Side-chain swaps in a minibinder against a Sphingobium transcriptional regulator

The target is a winged helix-turn-helix transcriptional regulator from Sphingobium.

Target sequence: MSLEMREWSRGSDTAGRDDNWPFIGSGIKTSAGTRMQGDSRQILAEKVQRFCALRQDGFDGIIHDAPFNLLIDMFLSECKGRRVSVGDACLASRAPQTTALRAIQMLVDDGTIERVGDASDNRRKLLLLTAKGREQIVRFIDRFAALGGF

Starting binder sequence: SRKAKFIKYAGRKARKFLKNSKLSKEDKLFVLLYLALKYVKLLEKVKSKEELKEVKKEYKKERKKVLKKIKEERKKQKN

Computed backbone of the complex, before any changes:
């Protein structure tokens, strides 16, 4: 089953070099009851990712989705200040390399992630979440919070 | 084990439900992840056959809860 993310209302954001740091653990308060704090989102996203990594009898193969695995890993990497190479993303997808590369390209084509050059290694590309992609995964995680009990 | 058998049962029921539903792919993924994650958490508490029976009841309640929430979300989107 492929993940299809609905485009959300655009939140206030900035494109630029410092997007990772102001977002993570910044102390920016959410509006009353509409959005989680960044630390709370990271904790819930980690629970979701850990569960997606487990093989569960009866659920195996239903909830494995390479694009979703990529998005949640990129979100968590952003939270931790880590950069993601294409190779890292392929591993994070938990899919065969050709499937992972197709998922990456699909997300690039959708404007959900972008490829950027690696200044330290000209032969490799890094992947970044766009503002659109960040909003999509944040909304997905916030849906879990709205239902509670995690 | 009894937990493993229940996991297989829950997975089959979830697959059958979602195969026949008109939910979007995103909503289906969300429902599956929500129920699977909730179910694992509920099973951590199980020590007896009676507690497993209660977990099965709670799983059905959670399924109704998430489906109701999705209906509410889709109504808001149409407005």
């Amino acid at each position: 089953m492929s993940l299809e993310m609905r485009e959300w209302s655009r939140g206030s954001d900035t494109a630029g070099r410092d997007d990772n740091w102001p977002f993570i653990g910044s102390g920016i308060k959410t509006s009353a009851g509409t959005r989680m704090q960044g630390d709370s989102r990271q904790i819930l996203a980690e629970k979701v990712q850990r569960f997606c990594a487990l093989r569960q009898d009866g659920f195996d193969g239903i909830i494995h989705d390479a694009p979703f695995n990529l998005l949640i890993d990129m979100f968590l990497s952003e939270c931790k200040g880590r950069r993601v190479s294409v190779g890292d993303a392929c591993l994070a997808s938990r899919a065969p390399q050709t499937t992972a590369l197709r998922a990456i390209q699909m997300l690039v084509d959708d404007g959900t992630i972008e490829r950027v050059g690696d200044a330290s290694d000209n032969r490799r590309k890094l992947l970044l979440l766009t503002a659109k992609g960040r909003e999509q995964i944040v909304r997905f995680i916030d849906r879990f919070a709205a239902l509670g009990g995690f | 084990s009894r937990k493993a058998k229940f996991i297989k049962y829950a997975g089959r029921k979830a697959r059958k439900f979602l195969k026949n539903s008109k939910l979007s792919k995103e909503d289906k993924l969300f429902v599956l992840l929500y129920l699977a994650l909730k179910y694992v958490k509920l099973l951590e508490k199980v020590k007896s056959k009676e507690e497993l029976k209660e977990v099965k009841k709670e799983y059905k309640k959670e399924r109704k809860k998430v489906l109701k929430k999705i209906k509410e979300e889709r109504k808001k989107q149409k407005n």

All structures and binding outcomes below are computational predictions, and none has been measured.

The first variant carries A14->F in helix 1, where alanine has no stable target contact, and Y34->M in helix 2, where tyrosine lies against target F144, L147 and F150. It comes out far behind the starting sequence in the prediction. The model cannot place it reliably, perhaps because the tyrosine ring is missed or the added phenylalanine crowds its neighbors.

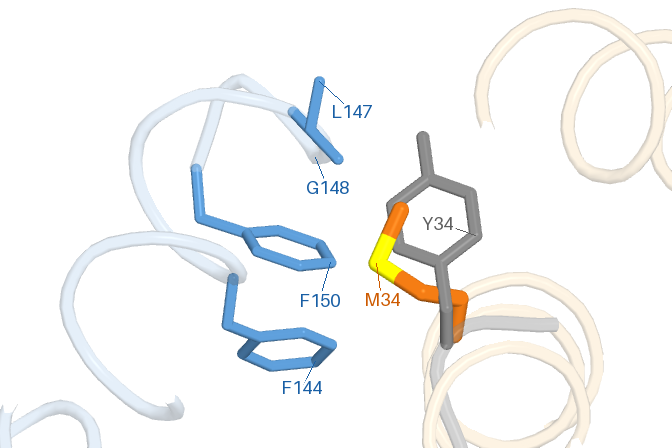
Y34->M near target F144, L147 and F150, with the old side chain gray, the new one orange and target residues blue. Dashes in these pictures mark polar contacts in a single prediction; the text goes by what most predictions agree on, which may be fewer bonds.

D27->P and F30->T, both in helix 2, replace a salt bridge to target R143 and a ring contacting target F140, R143, F144 and L147. The pair is predicted to be strongly deleterious. No dependable binding mode emerges. Proline may distort the helix, and threonine is probably too small and polar for this patch.

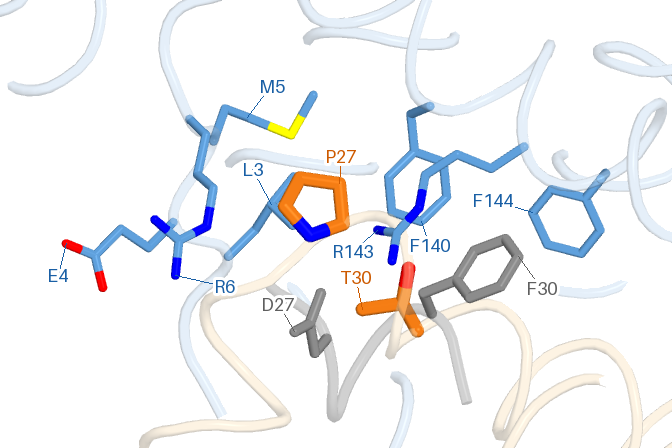
F30->T and D27->P overlaid on the parent pose, near target F140, R143 and F144.

In helix 3, E73->I removes a salt bridge to target R143, while R74->L removes a positive charge near that same arginine. This variant is less likely to bind than the parent sequence, by the model. Neither new residue holds a target contact, the binder shifts, and its Y34 leaves target F150. Losing the attraction may outweigh relieving the repulsion.

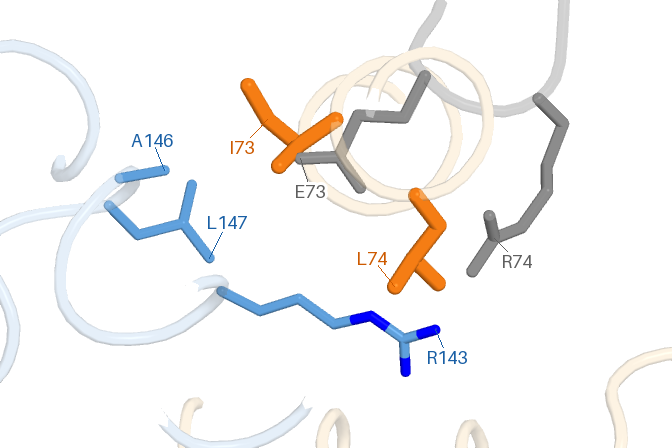
R74->L and E73->I near target R143, A146 and L147, with the parent overlaid on the new pose.

I7->L alters a helix 1 residue touching target D57 and F59, and Q77->Y a helix 3 residue without a regular partner. The predicted effect is neutral, and neither swap is kept. Binder L7 retains target F59, and binder Y77 grazes target R139. Binder L32 and Y34 lose target I63 and F150, respectively, at no evident cost.

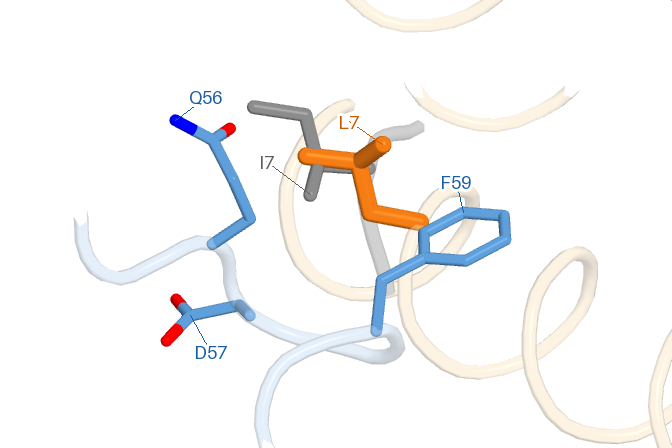
I7->L beside target Q56, D57 and F59.

The next variant pairs I7->L, beside target D57 and F59, with E73->I, at the salt bridge to target R143. It falls behind in the prediction. The binder moves, with its L7 keeping both contacts and its I73 making none. Since I7->L is tolerated in the preceding variant, the missing salt bridge is the likelier cause.

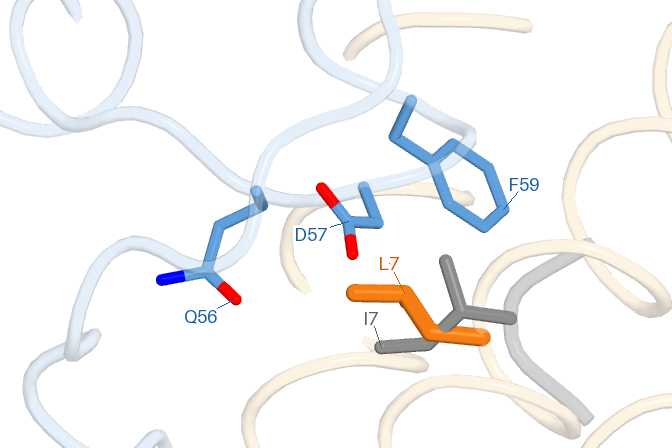
I7->L near target D57 and F59, with the parent overlaid on the new pose.

L29->I changes a helix 2 leucine resting on target L3, F68 and F140, and E73->D shortens the acid paired with target R143. Modelled binding is about unchanged, so the parent sequence stays. In a shifted pose, binder I29 meets target D65, F68 and F140, and binder D73 preserves the salt bridge. Charge may matter more than length at position 73.

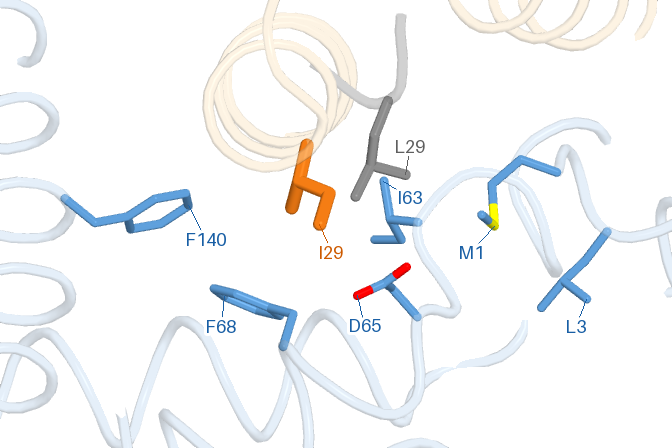
L29->I among target L3, D65, F68 and F140.

Within helix 2, D27->I replaces an acid paired with target R143, and V40->E a valine touching target F51. The model rates this variant far less likely to bind and finds no convincing pose. Plausibly, each swap mismatches its surroundings, putting hydrocarbon beside a charge and a charge against an aromatic ring.

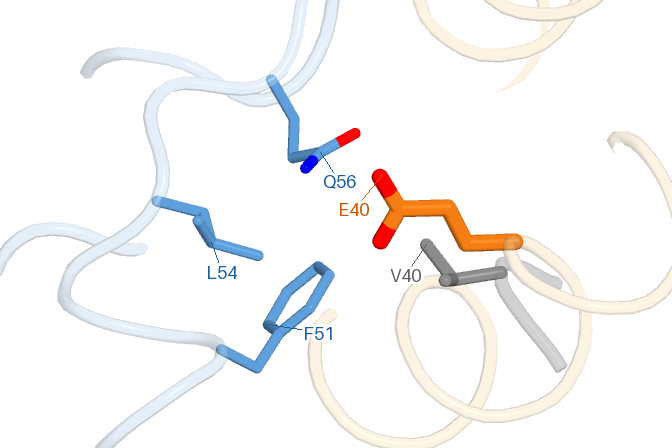
V40->E overlaid on the parent pose, near target F51, L54 and Q56.

F30->M replaces the ring against target F140, R143, F144 and L147, while L37->M replaces a helix 2 leucine against target F51, F144 and F150. The variant comes out ahead in the prediction and becomes the parent sequence. Both methionines keep their predecessors' partners, and binder M37 also reaches target K47 and V48, although binder L33 loses target C52. Flexible nonpolar chains may fit this aromatic surface better, but neither swap can be credited alone.

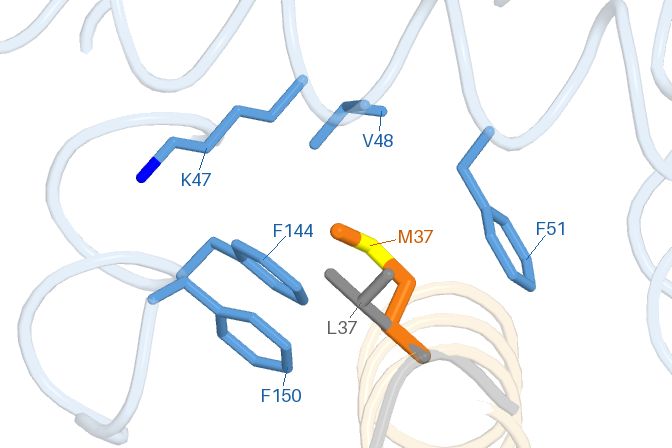
L37->M near target K47, V48, F51, F144 and F150, with the earlier binder overlaid on the new pose.

In helix 1, R15->D reverses the charge of a residue touching target I62, and L18->F enlarges one with no lasting contact. Together they are predicted to be highly deleterious. Neither new residue engages the target, and the displaced binder loses contacts from its A10 and A36 to target F59 and from its V66 to target L147. The long arginine may help position helix 1.

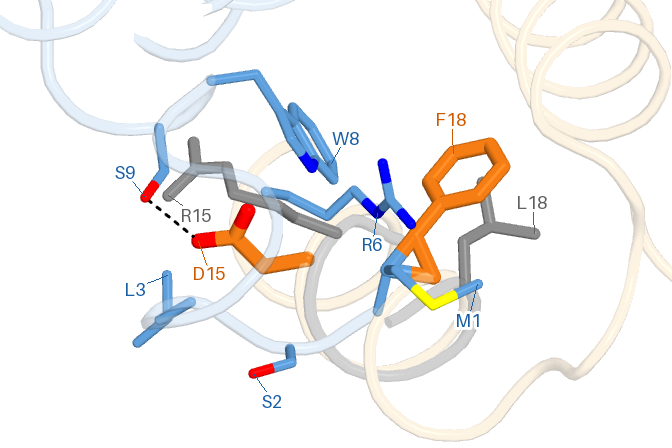
R15->D and L18->F near target L3, R6 and W8, with the parent overlaid on the new pose.

K8->R changes a helix 1 lysine that brushes target G58, and L33->V shortens a helix 2 leucine set among target V48, I63, F140 and F144. Binding is less likely, by the model. The pose changes, binder R8 has no stable partner, and binder V33 retains only target V48 and F144. Valine is probably too short for this pocket.

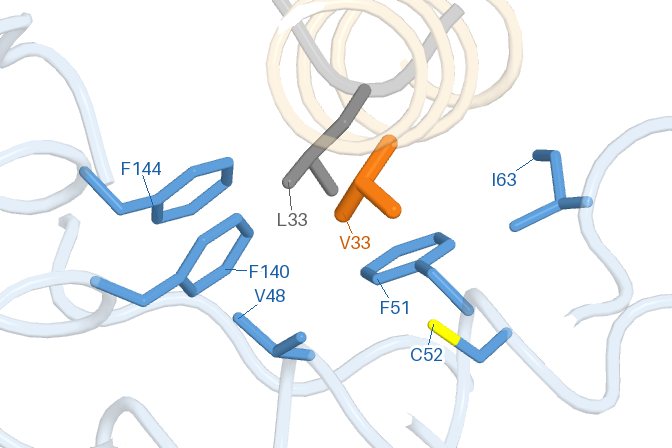
L33->V among target V48, I63, F140 and F144.

A10->D and R12->E put acids on helix 1, where the alanine touches target F59 and the arginine has no consistent contact. The pair is predicted to be neutral and is not carried forward. Neither acid engages the target, and binder Y39 also loses target F59, suggesting that these contacts contribute little.

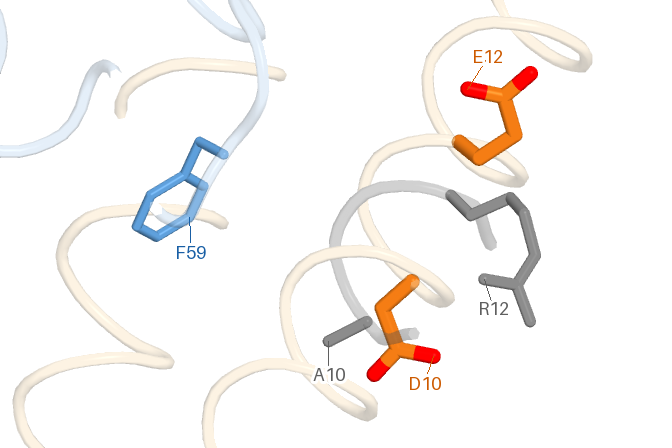
A10->D and R12->E near target F59.

D27->N neutralizes a partner of target R143, and L33->E replaces the leucine amid target V48, I63, F140 and F144. The variant lands far behind in the prediction, without a reliable placement. Burying a carboxylate in a hydrophobic pocket is a likely penalty, and the lost salt bridge may add to it.

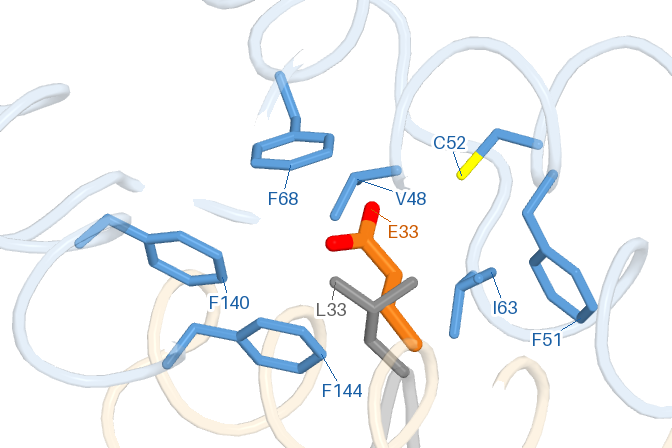
L33->E overlaid on the parent pose, among target V48, I63, F140 and F144.

K8->R, at the glancing contact with target G58, is now combined with L29->F, where leucine meets target F68 and F140. The pair is predicted to be beneficial, and both swaps join the parent sequence. Binder R8 rests against target D57, and binder F29 adds target I63 and D65, though binder Y39 loses target F59. The larger ring may fill its site more completely and arginine may suit the nearby acid, but their effects are not separated.

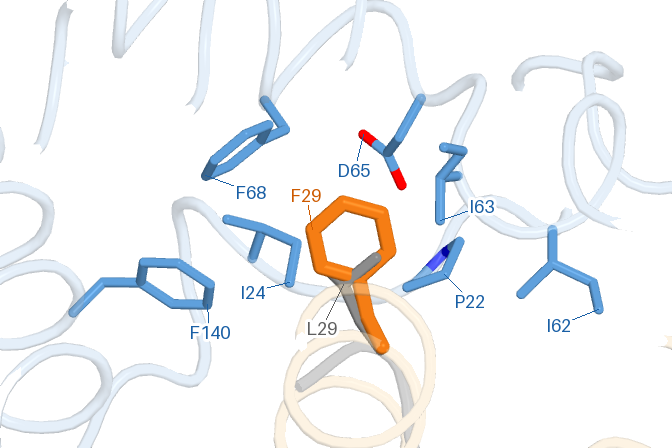
L29->F near target I63, D65, F68 and F140, with the earlier binder overlaid on the new pose.

L33->M alters the leucine now contacting target F51, I63, F140 and F144, and E73->I removes an acid paired with target R143. This variant trails the parent sequence in the prediction. Binder M33 gains target V48, C52 and F68 but loses F140, binder I73 touches target R143 and A146, and binder K25 and K28 reach target W21. However, binder E26 also loses its bridge to target R143, and binder V66 leaves target L147. The added packing apparently fails to offset the lost charge pairing.

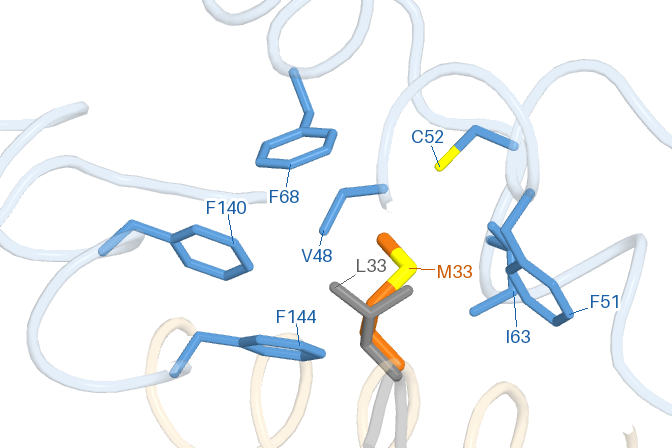
L33->M among target V48, F51, C52, I63, F68 and F144.

M30->W enlarges the residue against target F140, R143, F144 and L147, while K38->I replaces a helix 2 lysine that skims target F150. By the model, the variant is much less likely to bind. Its position on the target is uncertain, possibly because tryptophan is too bulky for a site that accepts phenylalanine and methionine.

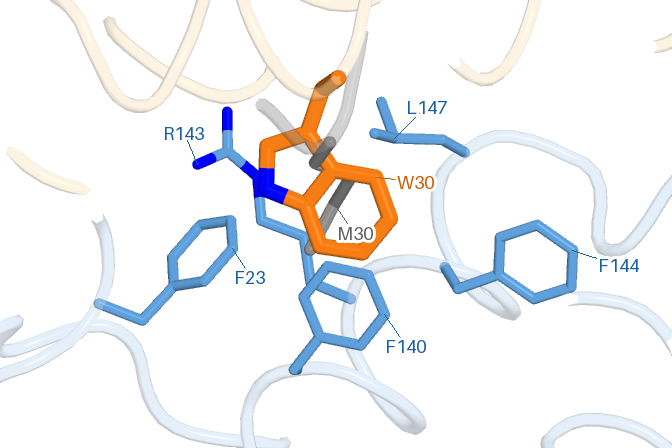
M30->W beside target F140, R143, F144 and L147.

M30->V puts a short branched residue at that same site, and Q77->L replaces a glutamine now touching target T30. The predicted effect is deleterious. Binder V30 keeps only target F140, and binder L77 just grazes target T30 and S31, although binder L32 gains target F59. Valine probably lacks the reach to span the patch.

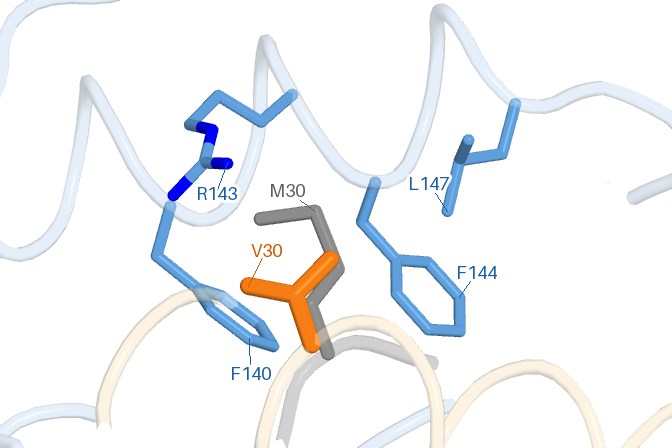
M30->V beside target F140, R143, F144 and L147.

K28->I, at a helix 2 lysine lying against target W8, accompanies M30->W, at the methionine facing target F140, R143, F144 and L147. The variant comes out far behind in the prediction, and no credible complex is found. Two similar results with M30->W point toward crowding at position 30, though neither tests it alone.

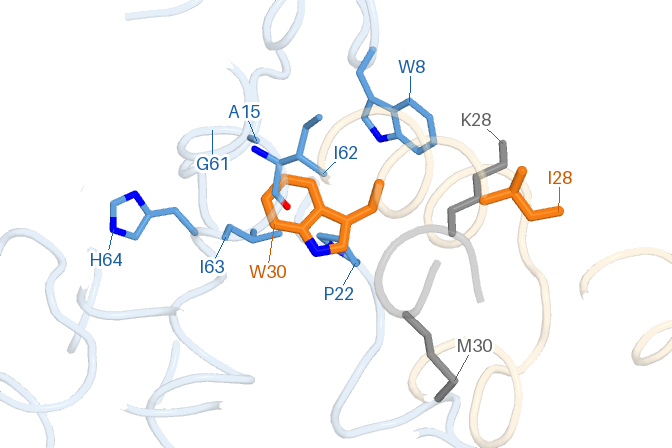
M30->W and K28->I overlaid on the parent pose, with target W8, P22, I62 and I63.

R15->I replaces an arginine contacting target M5 and I62, and Y34->W enlarges the ring against target F144, L147 and F150. The pair is predicted to be strongly deleterious. Binder I15 meets target W8, I62 and I63, but binder W34 keeps only target F150. The binder slides, and despite some new contacts, its F29, L32 and L33 lose target I63, I62 and F144, respectively. Either swap may pull helix 2 out of register.

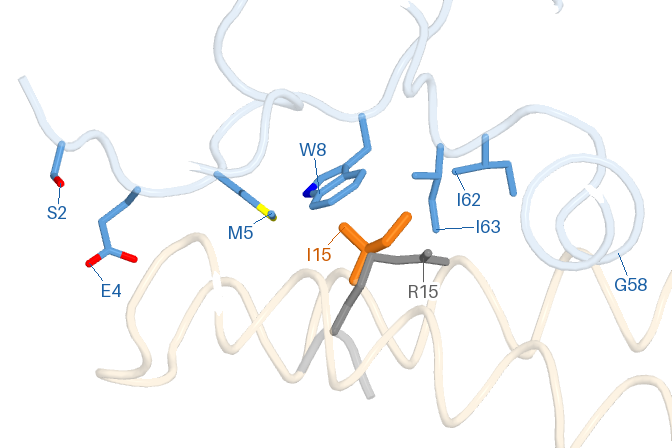
R15->I near target M5, W8, I62 and I63.

The best design carries K8->R, L29->F, F30->M and L37->M, and is far more likely to bind than the starting sequence, by the model.

Final binder sequence: SRKAKFIRYAGRKARKFLKNSKLSKEDKFMVLLYLAMKYVKLLEKVKSKEELKEVKKEYKKERKKVLKKIKEERKKQKN

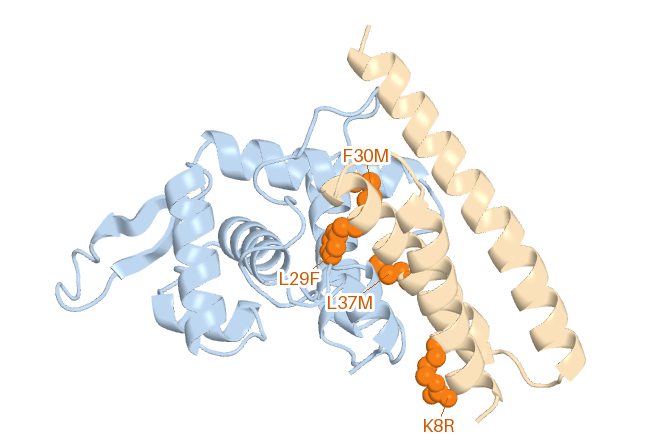
The final complex, with the target pale blue, the binder pale orange and side chains that differ from the start as orange spheres.

The predictions favor a binder whose helix 2 lays a closely fitted nonpolar face on target F51, I63, F68, F140, F144, L147 and F150. On the binder, that means phenylalanine at 29, flexible methionines at 30 and 37, leucine at 33, tyrosine at 34 and valine at 40. Beside this face, they favor acids at binder positions 26, 27 and 73 around target R143, with either glutamate or aspartate tolerated at 73. In helix 1, binder R8 and R15 supply long side chains that reach target D57 and I62, while binder positions 7, 10 and 12 appear more permissive.

Because the swaps come in pairs, single-position preferences remain inferences. The predictions disfavor acids at the nonpolar binder positions 33 and 40, short side chains at 30 and 33, tryptophan at 30 or 34, and replacement of binder R15 with aspartate or isoleucine. They also disfavor giving up the salt bridges to target R143, even for more hydrophobic contact.